The starting design is a 119-residue nanobody set against a cation transporter from Mitsuokella multacida, possibly just one domain of it. All the structures and binding outcomes here are computed, and none is measured.

Target: MRALFASGKVPELPAAAGAREEVLPSGAEVETIPVPEPHAERKPAPAAETLPQRSYRIEVDCANCANLMEQAANKVDGVKHAAINFMMQEMKVEFERDADQQSVMERVREACKKIEDDCEIYI

Starting nanobody: QVQLVESGGGLVQAGGSLRLSCTASGRVSDIRLMAWFRQAPGKEREFLATVFFRKGTTYYMDSVKGRFTISRDKGKNTVYLQMDSLKPEDTAVYYCTARLRRSPFAFYWGQGTQVTVSS

Computed backbone of the complex, before any changes:
């Protein structure tokens, strides 16, 4: 894993609803200092039009359980693609167009808890 | 509110061994896992191994599997890294990290300890 984050420009990422692919990735542009940046101001997930991707912190103590949780997340309506990085304890989710991300993630968490009831996804 | 202090680094000849330790102190409640990373000069920090505190389950990167062993002492909130058969390419600053249960934003790092392996 790359422990840095400090410089990438890289992924910017289109963000939210489709029509705006000019949308800023949010500001993801750049600082040169390694400060913690709570720039959560660009957060409101736009409701429509884009295929946004978000990362969520998770708790799962078993690699096989994480694989099953990943498979379950990929079957939830509204999820285009989900991936768990077990080493970093994160789940990345790419949502379908127009998905209600909060509602979708609540269903993802429920599906994951059926596999491992003491796991957690922080939505 | 939680501090991690690493120790055990130093200079060692190739083929030798070192044991690192890292103790969490402060408002430590329930450690979920502790892990070791390292960063060599000019390179990105890389994950090495983790141990989950409740059951002691361990996971390793292939690059160190078989040579490094991670372990923990729950009562002391301490993680260890036994490093055997050291090579010059293991020279790096070694960092420990910890995550507590139910604290998703609490991601703690130590200040690092230098390990130098001479040929």
């Amino acid at each position: 894993m790359r422990a840095l984050f400090a410089s990438g420009k890289v992924p910017e990422l289109p963000a939210a609803a489709g029509a705006r692919e000019e949308v800023l990735p949010s500001g993801a542009e750049v600082e040169t200092i390694p400060v913690p940046e709570p720039h959560a101001e660009r957060k409101p997930a736009p409701a429509a039009e884009t295929l946004p991707q978000r990362s969520y912190r998770i708790e799962v103590d078993c690699a096989n359980c994480a694989n099953l949780m990943e498979q379950a997340a990929n079957k939830v309506d509204g999820v285009k693609h989900a991936a768990i990085n077990f080493m970093m304890q994160e789940m990345k989710v790419e949502f379908e167009r127009d998905a209600d991300q909060q509602s979708v993630m609540e269903r993802v968490r429920e599906a994951c808890k059926k596999i491992e009831d003491d796991c957690e996804i922080y939505i | 509110q939680v501090q991690l202090v690493e120790s055990g680094g130093g200079l060692v000849q190739a083929g030798g061994s070192l044991r690192l330790s890292c103790t969490a102190s402060g408002r430590v409640s329930d450690i979920r896992l502790m892990a070791w990373f390292r960063q060599a000069p000019g390179k990105e920090r890389e994950f090495l191994a983790t141990v989950f505190f409740r059951k002691g389950t361990t996971y390793y990167m292939d690059s160190v599997k078989g040579r490094f062993t991670i372990s923990r002492d729950k009562g002391k909130n301490t993680v260890y890294l036994q490093m055997d058969s050291l090579k010059p390419e293991d020279t790096a600053v070694y960092y420990c990290t910890a995550r507590l249960r139910r604290s998703p934003f609490a991601f703690y790092w130590g200040q690092g300890t230098q390990v130098t392996v001479s040929s």

Numbering is sequential along each chain, with no antibody scheme. The nanobody's CDR1 lies over target Glu59, Asp61 and Gln89, while CDR2 covers Asp61, Ala63 and Phe86 and reaches Asp118. CDR3 runs beside the target strand carrying Arg57 and Glu59. Framework residues Phe37 and Phe47 rest on target Met88 and Met87, respectively.

## Variant 1: R32T+P104F

In CDR1, Arg32 pairs with target Glu59 and Asp61 and hydrogen-bonds to Gln89. In CDR3, Pro104 lies against target Tyr122 and bonds through its backbone to target Arg57. For predicted binding, R32T+P104F is detrimental. No reliable pose emerges; lost salt bridges or an altered CDR3 could be responsible.

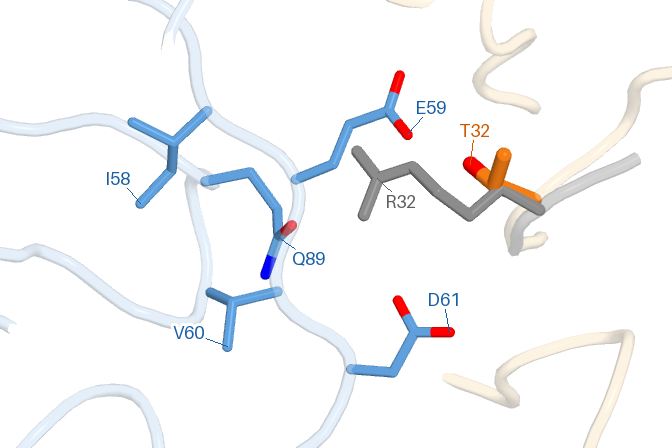
R32T overlaid on the earlier pose near target Glu59, Asp61 and Gln89, with the old side chain gray, the new orange and target residues blue. Each close-up shows one of several predicted models, with close polar atoms joined by dashes; the text counts only contacts that most of the models share.

## Variant 2: F52L+Y59I

The CDR2 residues Phe52 and Tyr59 both touch target Phe86. Phe52 also meets Asp61, and Tyr59 bonds to the Ala63 backbone. Computed affinity after F52L+Y59I turns out far lower, with no dependable placement. Aliphatic side chains probably cannot replace the rings and hydroxyl here.

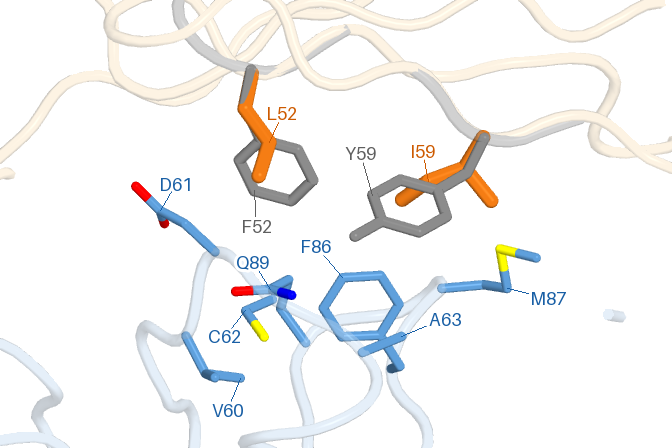
F52L+Y59I overlaid on the earlier pose near target Asp61, Ala63 and Phe86.

## Variant 3: F52W+P104W

Phe52 sits against target Asp61 and Phe86, and Pro104 against Tyr122. The binder bearing F52W+P104W is predicted to engage the target far less tightly than the current lead. Its pose is uncertain, and either indole may be too bulky.

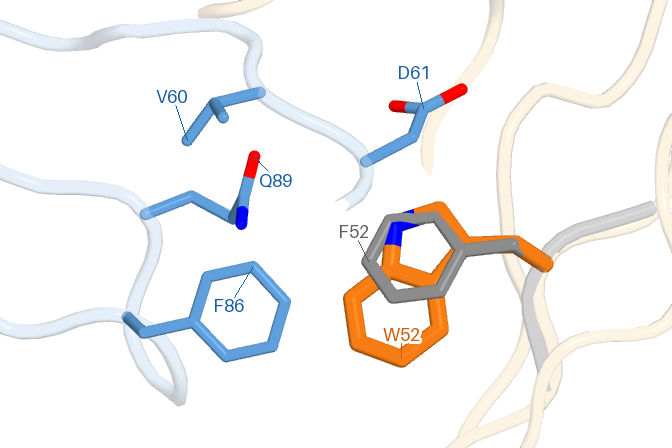
F52W overlaid on the earlier pose near target Asp61, Phe86 and Gln89.

## Variant 4: K55R+T57R

Neither Lys55 nor Thr57, both in CDR2, makes a lasting target contact. K55R+T57R is beneficial in the model and becomes the current lead. The pose shifts, binder Arg57 meets target Cys62, and Phe52 gains Gln89, while Arg55 stays free. Extra positive charge may suit the neighborhood of target Asp61, though no new salt bridge appears.

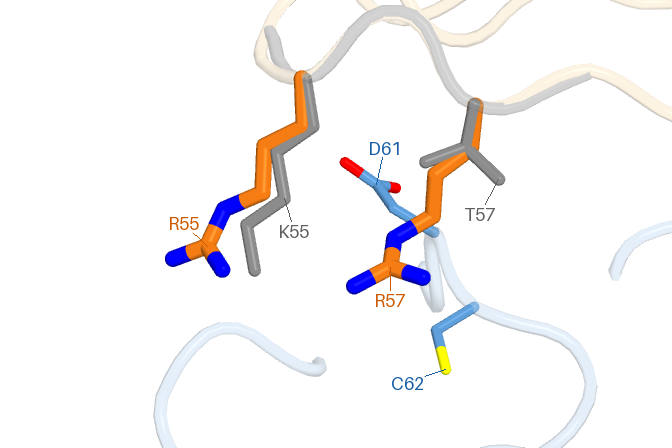
K55R+T57R near target Asp61 and Cys62, with the old binder overlaid on the new pose.

## Variant 5: L100V+R101G

In CDR3, Leu100 grazes target Glu59 and Arg101 forms a salt bridge with Asp61. Predicted affinity following L100V+R101G is much lower, and the binder finds no settled position. Glycine removes the charge and may loosen the loop, but valine's share is unknown.

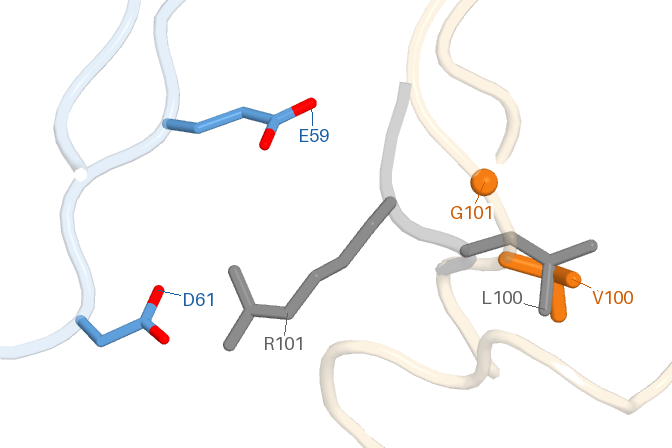
L100V+R101G overlaid on the earlier pose near target Glu59 and Asp61.

## Variant 6: L33Q+P104W

Leu33 in CDR1 brushes target Gln89, and Pro104 rests on target Arg57 and Tyr122. With L33Q+P104W, modelled engagement is far looser than the current lead's. No trustworthy pose results. Proline may help shape CDR3, although it has never been changed alone.

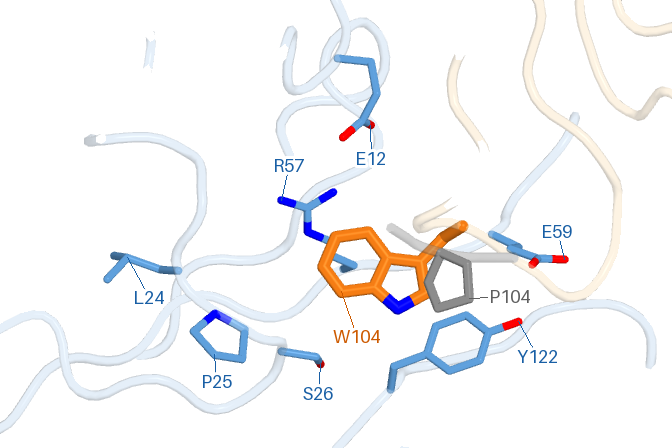
P104W overlaid on the earlier pose near target Arg57, Glu59 and Tyr122.

## Variant 7: Y59W

Tyr59 lies against target Ala63 and Phe86 and hydrogen-bonds to the Ala63 backbone. Y59W is strongly detrimental to predicted binding and leaves the pose unresolved. As this substitution stands alone, aromatic character is evidently not enough; tyrosine's size and hydroxyl probably matter.

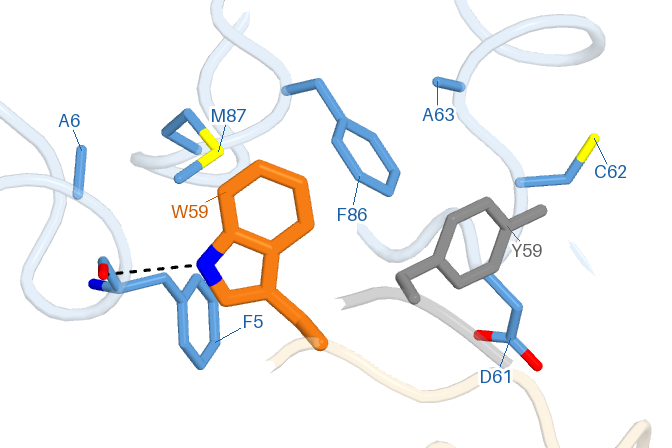
Y59W near target Ala63, Phe86 and Met87.

## Variant 8: R32Y+A106G

Arg32 touches target Glu59 and Gln89 and pairs with Asp61, while Ala106 in CDR3 has no stable partner. Computed affinity after R32Y+A106G comes out higher, making this the current lead.

Tyr32 lies on target Glu59 and bonds to the Val60 and Asp61 backbone, and Gly106 makes a main-chain bond with Glu22. In the shifted pose, Arg55 pairs with target Asp61 and Asp118, and binder Arg57 bonds to the Asp61 backbone. Arg101 loses its salt bridge and Pro104 its packing. The gain may come from CDR2 taking over the acidic patch while tyrosine grips the backbone.

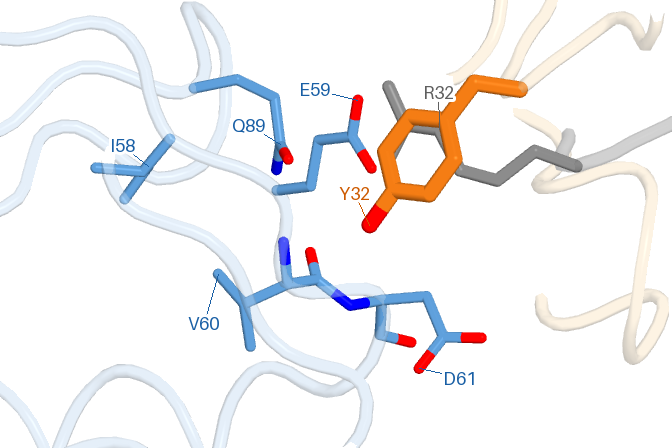
R32Y near target Glu59, Val60 and Asp61.

## Variant 9: R99L

Arg99 in CDR3 presses against target Arg57, bringing positive charges together. The R99L binder is expected to engage more tightly than the current lead, and replaces it. Leu99 touches target Arg57 and Gln89. As the pose adjusts, Leu100 gains a backbone bond to that arginine and framework Glu44 leaves target Lys9. Relief of repulsion is the likely reason.

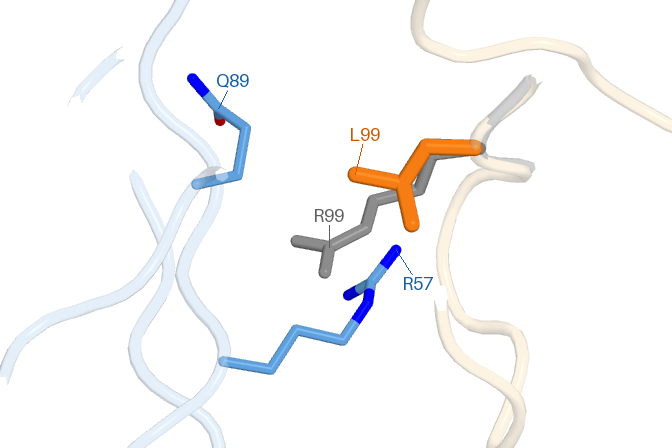
R99L near target Arg57 and Gln89, with the old binder overlaid on the new pose.

## Variant 10: F52Y+L100H

Phe52 contacts target Asp61, Phe86 and Gln89, and Leu100 bonds through its backbone to target Arg57. As far as predicted binding goes, F52Y+L100H is detrimental. Yet those contacts survive a shift in pose, Tyr52 adds a hydrogen bond to Gln89, and Ser103 and Pro104 pick up target Tyr122. The contacts do not explain the loss.

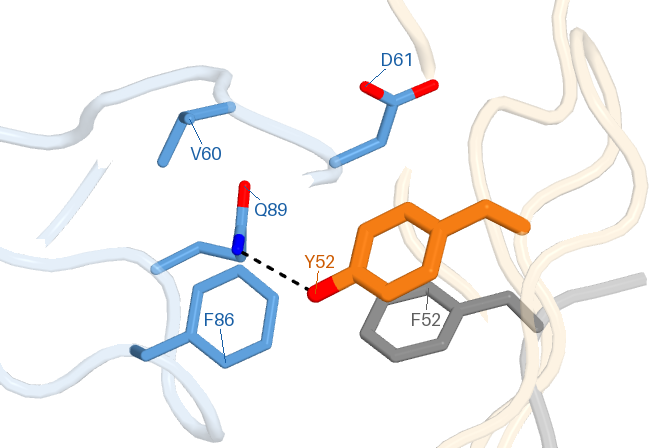
F52Y near target Asp61, Phe86 and Gln89.

## Variant 11: M34T+F105Y

Met34 in CDR1 has no persistent target contact, and Phe105 in CDR3 only skims target Arg57. Modelled affinity following M34T+F105Y rises, and this becomes the current lead. The binder adopts a different pose, with Tyr105 bonding through its backbone to target Arg57 and Thr34 still making no steady contact. That bond needs no hydroxyl, so the benefit may be indirect, from either substitution.

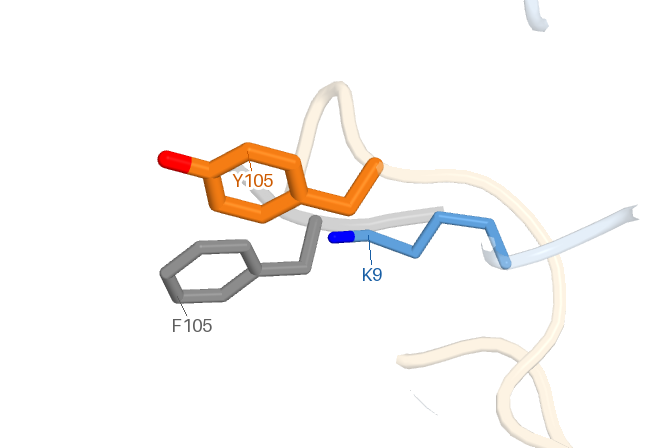
F105Y near target Lys9, with the old binder overlaid on the new pose.

## Variant 12: Y59H+G106F

Tyr59 holds target Ala63 and Phe86, while Gly106 now has no regular partner. The binder bearing Y59H+G106F is predicted to engage less tightly than the current lead. His59 keeps only Phe86, and Phe106 reaches target Arg57 and Glu90. The pose moves, bringing binder Arg57 against target Asp61 and breaking Ser103's backbone bond to Tyr122. The new packing apparently cannot offset the lost hydrogen bonds.

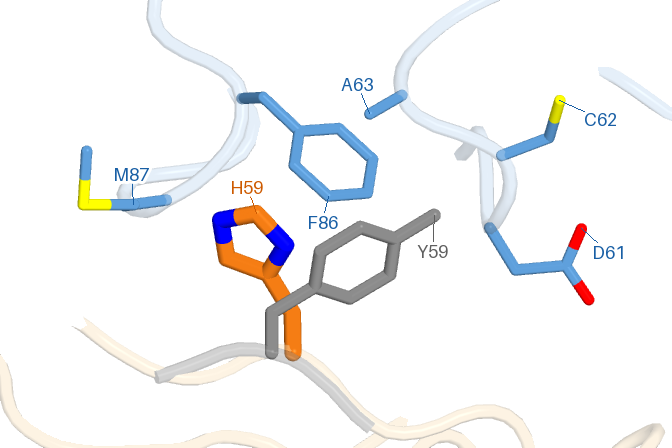
Y59H near target Ala63 and Phe86.

## Variant 13: L99T

Leu99 rests on target Arg57 and Gln89. L99T is roughly neutral for computed binding, so leucine stays. Thr99 hardly reaches the arginine, and Ser103 loses its bond to target Tyr122, but the shifted binder gains contacts with target Phe5, Val10 and Glu21. This suggests that shedding the positive charge at 99 matters more than leucine's packing.

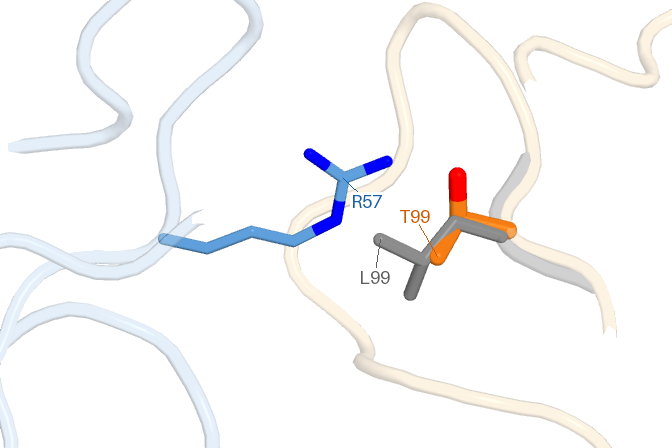
L99T near target Arg57, with the old binder overlaid on the new pose.

## Variant 14: Y32A+R101Y

Tyr32 lies on target Glu59 and bonds to the Val60 and Asp61 backbone; Arg101 now just brushes Glu59 and Tyr122. Predicted affinity after Y32A+R101Y turns out lower. In the shifted pose, Ala32 has no lasting contact and Tyr101 only grazes Glu59. Losing the Tyr32 contacts is a plausible cause, though losing Arg101's charge may contribute.

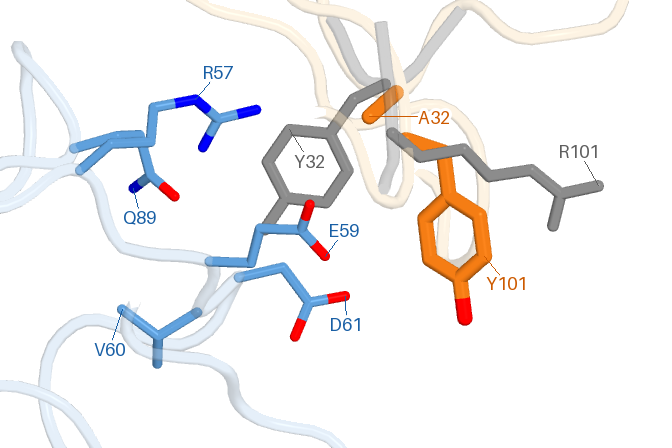
Y32A+R101Y near target Glu59, Val60 and Asp61.

## Variant 15: Y32D+Y59Q

Both tyrosines bond to the target backbone, Tyr32 at Val60 and Asp61, and Tyr59 at Ala63. With Y32D+Y59Q, expected engagement is far weaker than the current lead's. The pose shifts and those bonds vanish. Gln59 touches target Phe86 and Met87, while Asp32 sits near Glu59, probably adding repulsion to the loss.

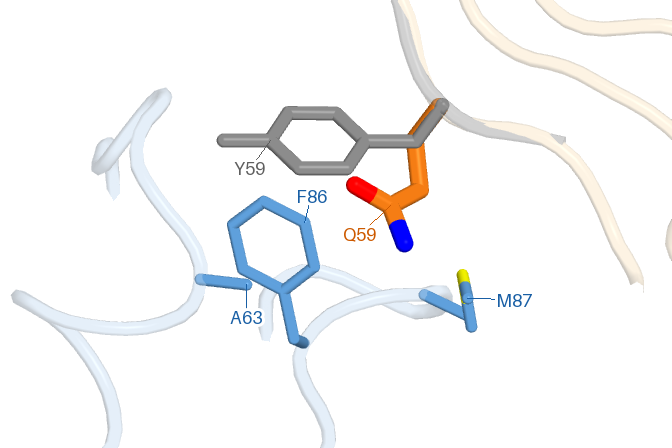
Y59Q near target Ala63, Phe86 and Met87, with the old binder overlaid on the new pose.

## Variant 16: R57N

Binder Arg57 forms a salt bridge with target Asp61 and bonds to its backbone. R57N is about neutral in the model, and arginine is kept. Asn57 preserves the backbone bond. As the pose moves, Arg54 pairs with target Asp61 and Arg55 releases Asp118. Neighboring arginines seem able to cover for the missing charge.

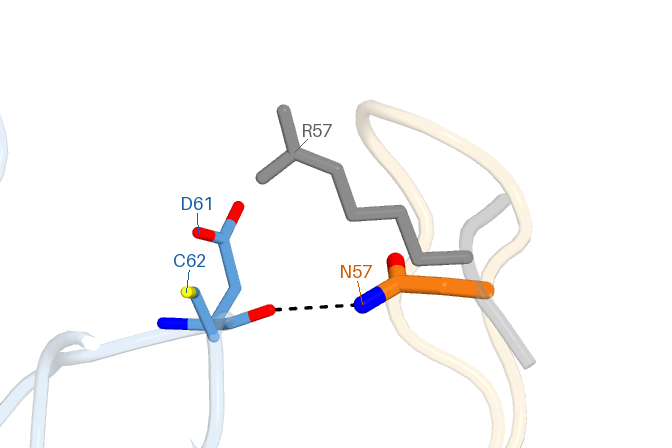
R57N near target Asp61 and Cys62.

## Variant 17: F52L+R101H

Phe52 spans target Asp61, Phe86 and Gln89, while Arg101 lightly touches Glu59 and Tyr122. Computed affinity following F52L+R101H is far lower. Leu52 retains only Asp61, and although His101 hydrogen-bonds to Glu59, the shifted pose loses Ser103's bond to Tyr122. Leucine probably underfills the space beside Phe86, but the two substitutions cannot be separated.

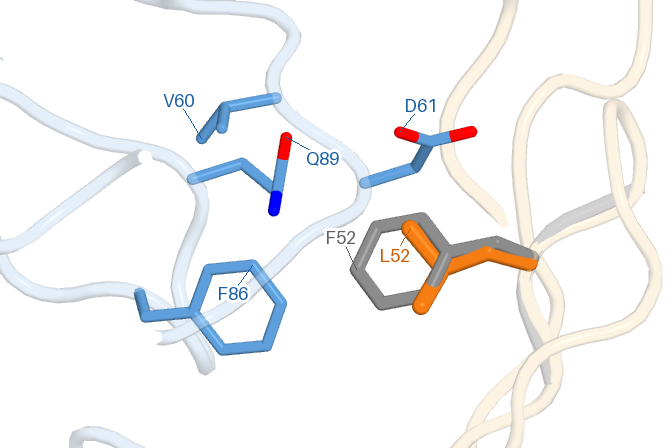
F52L near target Asp61, Phe86 and Gln89, with the old binder overlaid on the new pose.

## The resulting design

The best design is variant 11, carrying R32Y+M34T+K55R+T57R+R99L+F105Y+A106G. Its predicted binding is far better than the starting nanobody's, and its interface is modelled with confidence.

Final nanobody: QVQLVESGGGLVQAGGSLRLSCTASGRVSDIYLTAWFRQAPGKEREFLATVFFRRGRTYYMDSVKGRFTISRDKGKNTVYLQMDSLKPEDTAVYYCTALLRRSPYGFYWGQGTQVTVSS

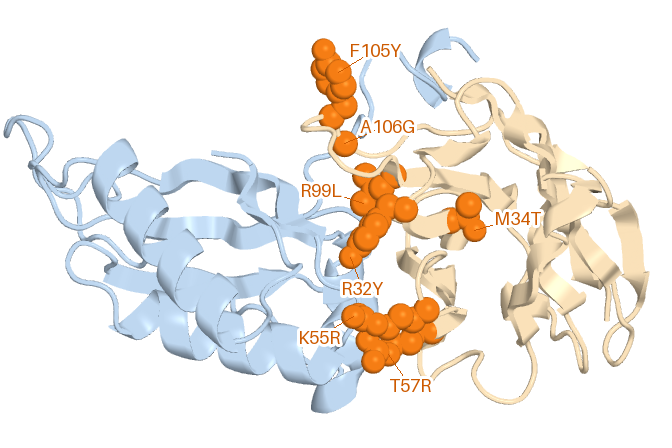
The final complex, with the target pale blue, the binder pale orange and side chains that differ from the start as orange spheres.

## What this target wants

The predictions favor aromatic side chains of a particular size around target residues 59 to 63 and Phe86. Binder Tyr32 and Tyr59 combine packing with hydrogen bonds to the target backbone, and Phe52 spans Asp61, Phe86 and Gln89. Every variant replacing one of these fares worse, though only Y59W isolates the position. Framework Phe37 and Phe47, with Phe107 in CDR3, cover target Met87 and Met88, but their importance is untested.

Charge is favored where it complements the surface. CDR2 arginines at 54, 55 and 57 serve target Asp61 and Asp118, with asparagine doing about as well at 57. Binder position 99 faces target Arg57 and is better uncharged, as leucine or threonine. The rest of CDR3 holds target Arg57, Glu59 and Tyr122 largely through backbone bonds, and paired substitutions involving Leu100, Arg101 or Pro104 all lower predicted binding.

The models argue against a positive charge at binder position 99 and tryptophan at 59 and, less directly, against an acid at 32 and bulky rings at 104.